# Tuning a minibinder against a TldD/PmbA family protein

The starting design is a helical minibinder of 94 residues that lays three helices across the strands and loops of a TldD/PmbA family protein from Gluconacetobacter.

The target, possibly one domain of the full protein: MKRNSSDLALNAARAAARRYGSEAVIFEDLAIGDRFCFAGGSSETICIKIRRKRYSLDGRVCYATATRAVLRAGG

The starting binder: MSEKIVEKFAKLMKKMIKLYEKNRSNLSDKDYHFLYEILKEIEENGIREYLLEAFESPEDVAEQRVSYLDFAKKIGLSKKEVNEFFDELKKELQ

Helix 2 of the binder meets the target's F38, Y55, L57 and R68, helix 3 sits by its K53, R54 and Y63, and helix 4 lies along its R51, R60 and V61. The site mixes hydrophobic side chains with positive charges, many of them paired with acidic binder residues.

All structures and outcomes here are computed, so each verdict reflects a prediction and not a measured affinity. Each mutant is compared with the parent, meaning the best design so far.

1. What do D29K and A54S do together? The binder's D29 has no steady partner, while A54 rests against target Y63 and hydrogen-bonds through its backbone to target R54. Computed binding is essentially unchanged, and the parent stays. K29 forms a salt bridge with target E44, and S54 keeps both of alanine's contacts, probably because serine is nearly as small.

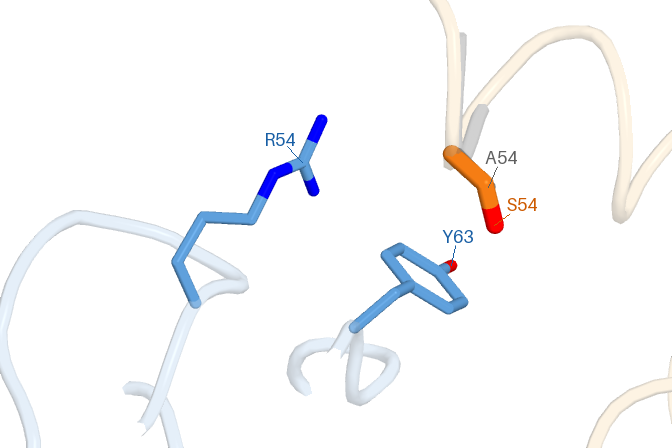
A54S beside target R54 and Y63, with the old side chain in gray, the new one in orange and target residues in blue. Here and below, any dashes link polar atoms that lie close in one sampled model; the text follows the consensus of the predictions, so the two can differ.

2. Does the charge reversal E59K matter? E59, on binder helix 4, makes no lasting contact with the target. The mutant is predicted to bind about as well as the parent and is set aside. The lysine lands near the positive charge of target R51, apparently at little cost.

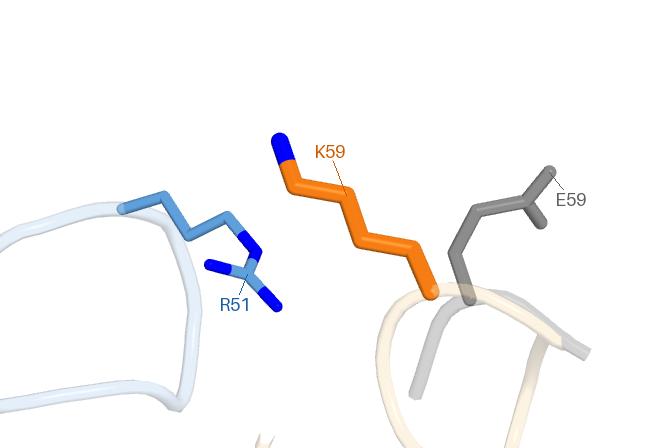
E59K with target R51.

3. What about K40D with E56Y? The binder's K40 lies against target R68, and its loop residue E56 grazes target K53 and R54. The pair is predicted to impair binding severely and is dropped. The mutant cannot be placed reliably on the target, so there are no contacts to explain the loss or assign it to either edit.

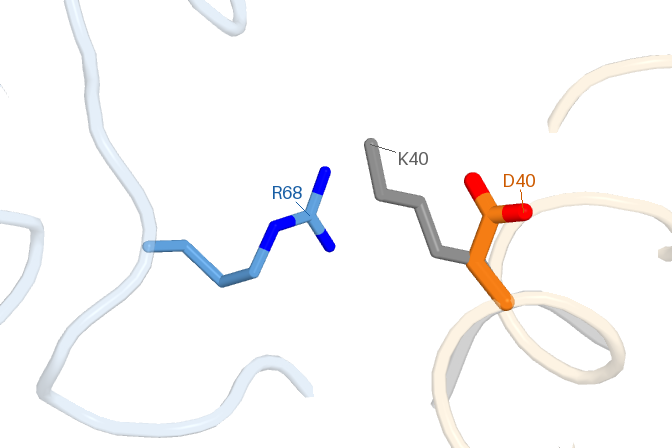
K40D near target R68, with the mutant laid onto the parent's pose.

4. What happens when E37Q turns an acid into an amide? E37, on binder helix 2, touches target F38 and forms a salt bridge with target R68. Computed binding goes up sharply, and this mutant becomes the parent. Q37 still touches F38 and now hydrogen-bonds to R68, while binder E63 gains a salt bridge with target R54. A neutral group is plausibly easier than a carboxylate to shield from water beside an aromatic ring.

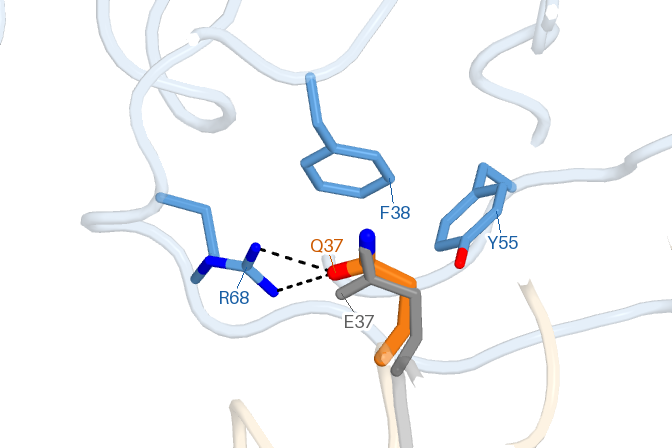
E37Q among target F38, Y55 and R68.

5. How does Y36K, one position earlier, fare? The binder's Y36 has no consistent target contact. The mutant is predicted to bind more weakly, so tyrosine stays. K36 finds no partner either, and binder K30 loses its hydrogen bond to the target's D58 backbone and its contact with R60. The effect may be indirect, since contacts at the edited position do not explain it.

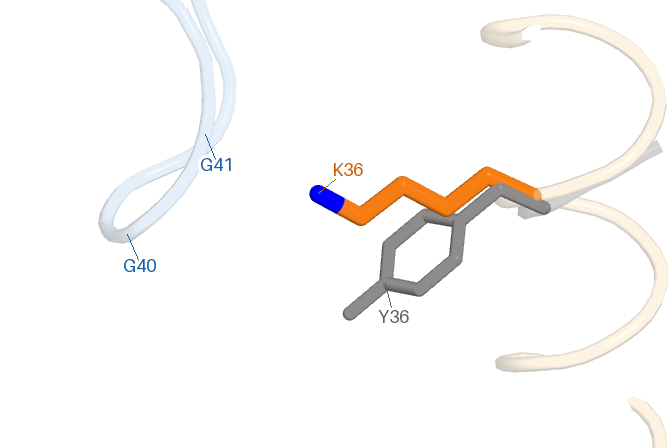
Y36K with target G40 and G41.

6. What does E63Y do on helix 4? The binder's E63 forms salt bridges with target R51 and R54 and leans on V61. The edit is predicted to diminish binding greatly and is discarded. The new tyrosine still reaches V61, but both bridges are gone, suggesting that this arginine pair needs a negative charge more than a ring.

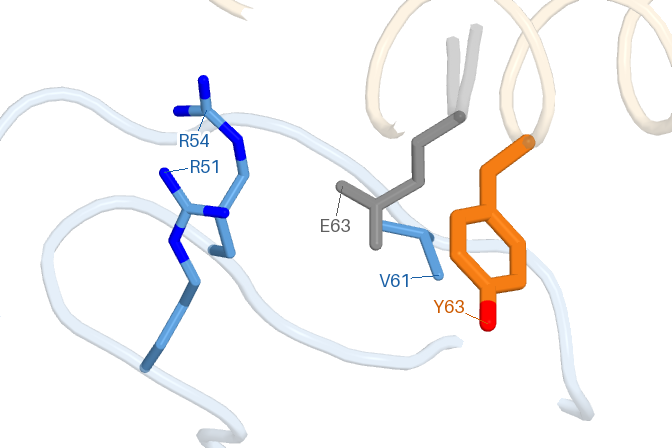
E63Y with target R51, R54 and V61.

7. How does helix 3 respond to E53L? The binder's E53 pairs with the charge of target K53 and lies against target Y63. Computed binding goes down, and the parent is retained. Leucine preserves the Y63 contact but cannot form the salt bridge, which is the likely cost.

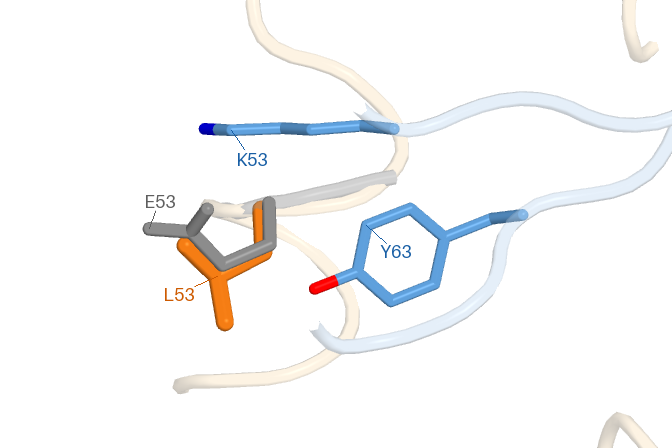
E53L beside target K53 and Y63.

8. And E53A, a smaller side chain at the same spot? The glutamate being replaced again touches target K53 and Y63. This mutant is predicted to bind far worse and is also dropped. Alanine still contacts Y63 and, like leucine, lacks the salt bridge. It offers the ring less surface, which may explain the steeper fall.

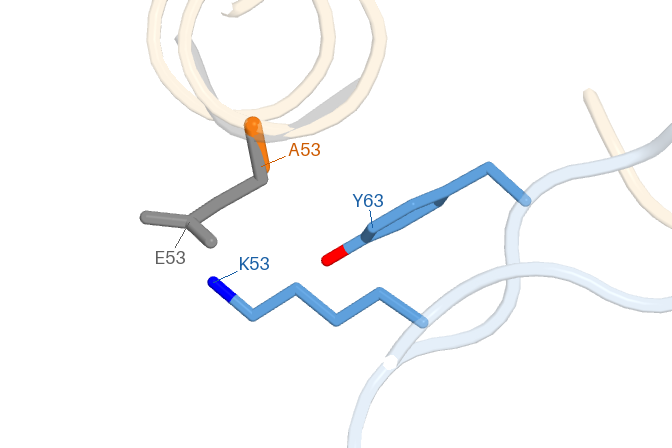
E53A beside target K53 and Y63.

9. What comes of H33T? On binder helix 2, H33 nestles among target F38, T45, Y55 and L57, with a hydrogen bond to Y55. The edit is predicted to improve binding and is carried forward. Threonine keeps only the T45 and L57 contacts, but binder D29 gains a hydrogen bond to target S42, and binder K30 a salt bridge with target D58. The smaller residue may let this end of the helix settle more favorably.

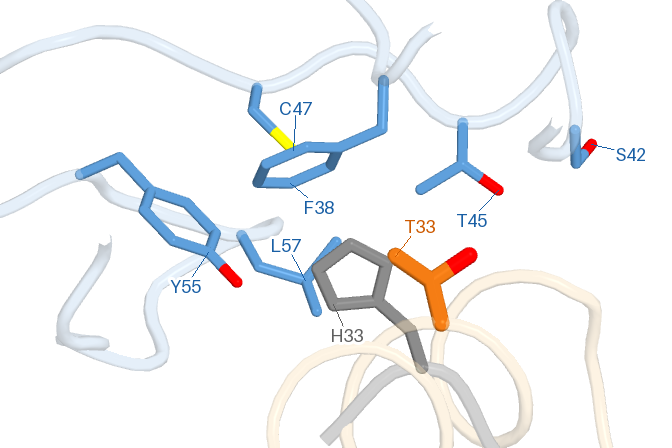
H33T among target F38, S42, T45, C47, Y55 and L57.

10. What is the effect of A54L? The binder's A54 touches target Y63, and its backbone hydrogen-bonds to target R54. The mutant is predicted to bind worse, so alanine remains. Leucine holds the backbone bond but loses the Y63 contact. Since serine kept both, the space against that ring seems to suit a small residue.

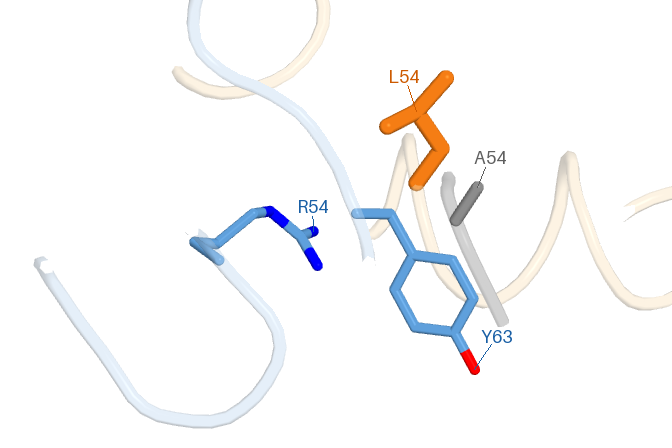
A54L with target R54 and Y63.

11. How do K40L and E59K behave together? The binder's K40 now only brushes target R68, and E59 has no steady contact. The combination is predicted to boost binding, and both edits enter the parent. L40 lies against R68, which gains a salt bridge with binder E44 and loses its hydrogen bond to binder Q37. K59 again sits near target R51. E59K alone made little difference in an earlier parent, so leucine meeting the arginine's hydrocarbon stem is the likelier cause, though K40L is not tested alone.

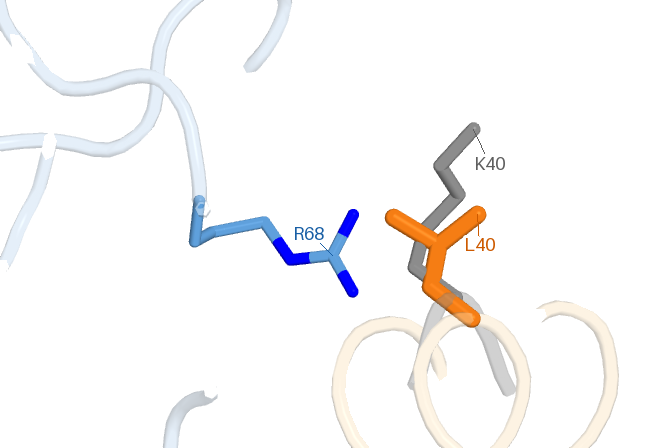
K40L with target R68.

12. What if F34L trades a ring for a branched chain? The binder's F34 presses against target R60 and C62. Computed binding goes down steeply, and phenylalanine stays. Leucine touches target L57 and R60 but misses C62, and binder F71 also loses contact with R60. The broad, flat ring probably fills this spot in a way leucine cannot.

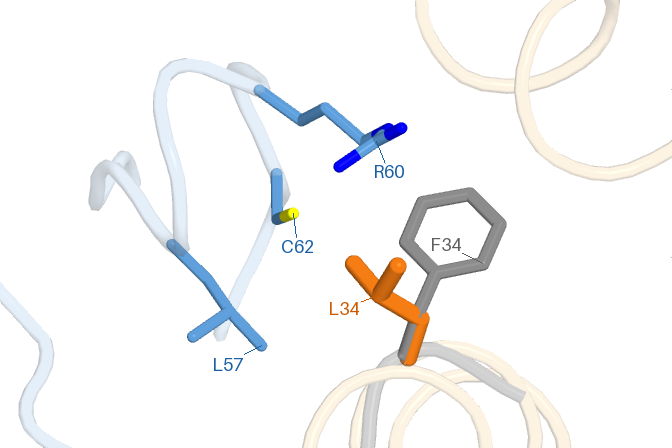
F34L among target L57, R60 and C62.

13. Where does E41S with F55E lead? The binder's E41 contacts target Y63, A64 and T65, hydrogen-bonds to the T65 backbone and forms a salt bridge with R68. Binder F55, in a loop, skims target R54. The pair is predicted to impair binding and is not kept. S41 manages only a hydrogen bond to R68, and E55 has no stable partner. Losing glutamate's reach and charge is a plausible cause, but F55E may contribute.

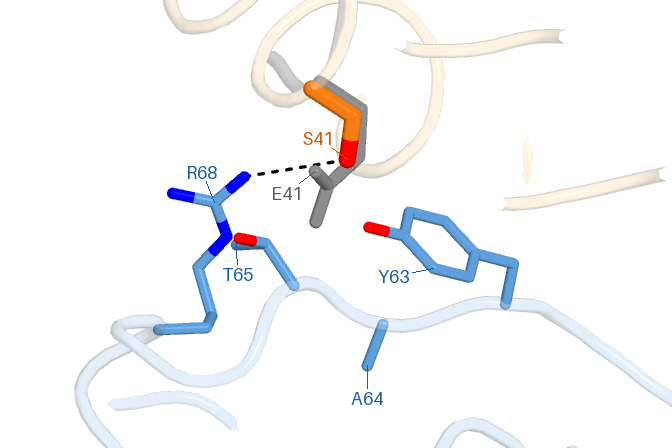
E41S with target Y63, A64, T65 and R68.

14. What about Q37M plus L40D? In the parent, Q37 rests on target F38 and L40 on target R68. The mutant is predicted to bind more weakly, leaving the parent in place. M37 reaches both F38 and R68, whereas D40 hardly meets the arginine despite its opposite charge. Lost packing at position 40 could be responsible, although the two edits cannot be separated.

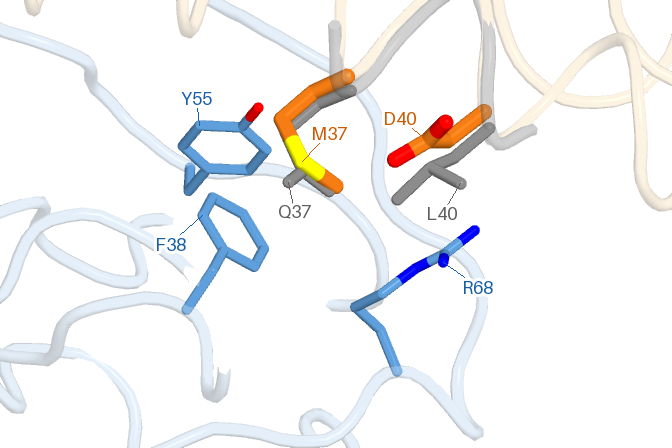
Q37M and L40D with target F38, Y55 and R68.

15. Do Q37V and F71Y change the picture? The binder's Q37 contacts target F38, and its F71 contacts target R60. Computed binding holds about level, and neither edit is adopted. V37 touches target F38 and Y55, Y71 loses steady contact, and helix 2 gains hydrogen bonds to target T45 and G40. Gains and losses may cancel, or both edits may be mild.

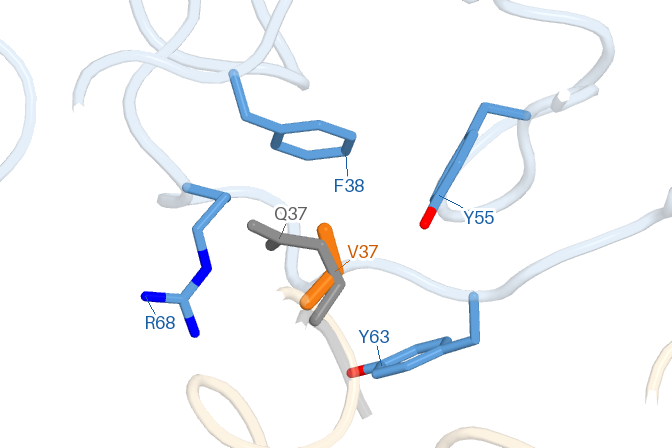
Q37V among target F38, Y55, Y63 and R68.

16. What does D29K do on its own? In this parent, D29 touches and hydrogen-bonds to target S42. Predicted binding scarcely moves, so aspartate stays. The lysine exchanges those contacts for a salt bridge with target E44, apparently an even trade.

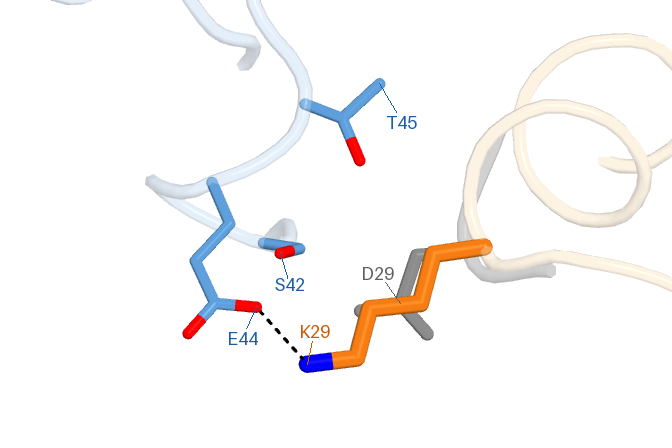
D29K near target S42, E44 and T45.

17. How does the larger ring of Y50W fare? Y50, on binder helix 3, sits against target Y63. The edit is predicted to diminish binding and is left out. Tryptophan still meets that tyrosine, but binder E41 no longer does. Binder E53 also loses its backbone hydrogen bond to target R54, and binder D60 its salt bridge with target R51. The extra bulk may nudge these contacts apart.

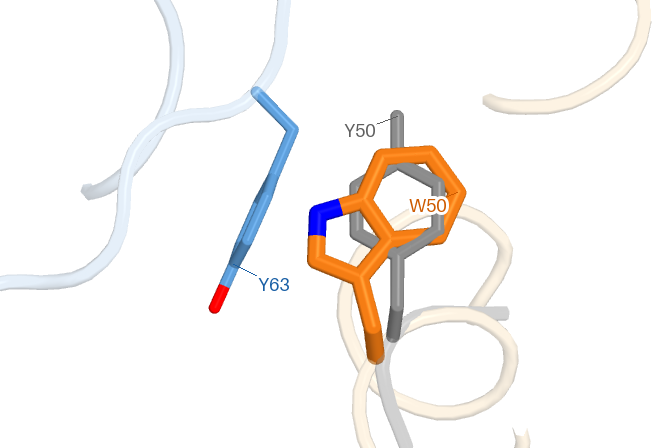
Y50W with target Y63.

18. What follows from the branched side chain of E53I? The binder's E53 has a salt bridge with target K53, a backbone hydrogen bond to target R54 and a contact with target Y63. Computed binding goes down, and glutamate stays. Isoleucine keeps only the Y63 contact, while binder Y50 slips off that ring. As with leucine and alanine, the missing negative charge is the likely problem.

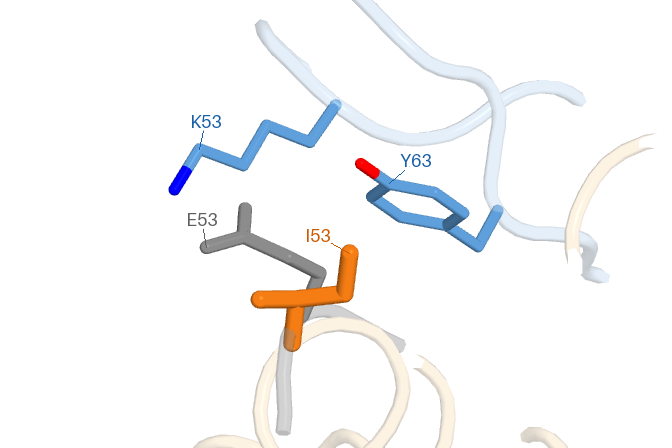
E53I beside target K53 and Y63.

The best design overall is mutant 11, which carries H33T, E37Q, K40L and E59K. It is predicted to bind far more tightly than the starting design, and its interface is modelled with confidence.

Its sequence: MSEKIVEKFAKLMKKMIKLYEKNRSNLSDKDYTFLYQILLEIEENGIREYLLEAFESPKDVAEQRVSYLDFAKKIGLSKKEVNEFFDELKKELQ

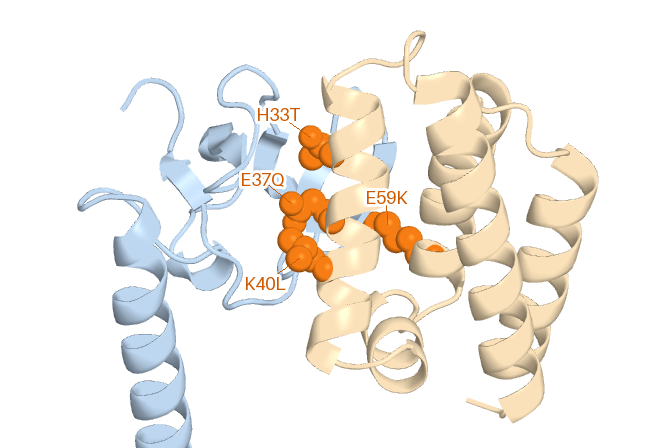
The whole final complex, with the target in pale blue, the binder in pale orange and side chains that differ from the start as orange spheres.

The predictions favor a binder that meets this target's positive charges with long acidic side chains in particular places. The clearest are binder E53, facing target K53, and binder E63, facing target R51. Binder E41, facing target R68, probably belongs with them, though it is only changed alongside another edit. The binder's D31, D60 and D70 also form salt bridges but go untested.

Elsewhere on helix 2, the predictions favor uncharged residues: threonine over histidine at 33, phenylalanine at 34 against target R60 and C62, glutamine over glutamate at 37 beside target F38, and probably leucine at 40 along target R68. Around target Y63, they favor a snug fit, with tyrosine at binder position 50 and a small residue at 54. Binder positions 29 and 59 appear to accept either charge.

The edits to avoid, by these predictions, are removing the binder's acids at 53 or 63, adding bulk at 50 or 54, and replacing the rings at 34 and 36 with leucine and lysine respectively. Aspartate at 40 is suspect too, since both double mutants containing it are predicted to bind worse, so a nearby target arginine is not reason enough to add an acid.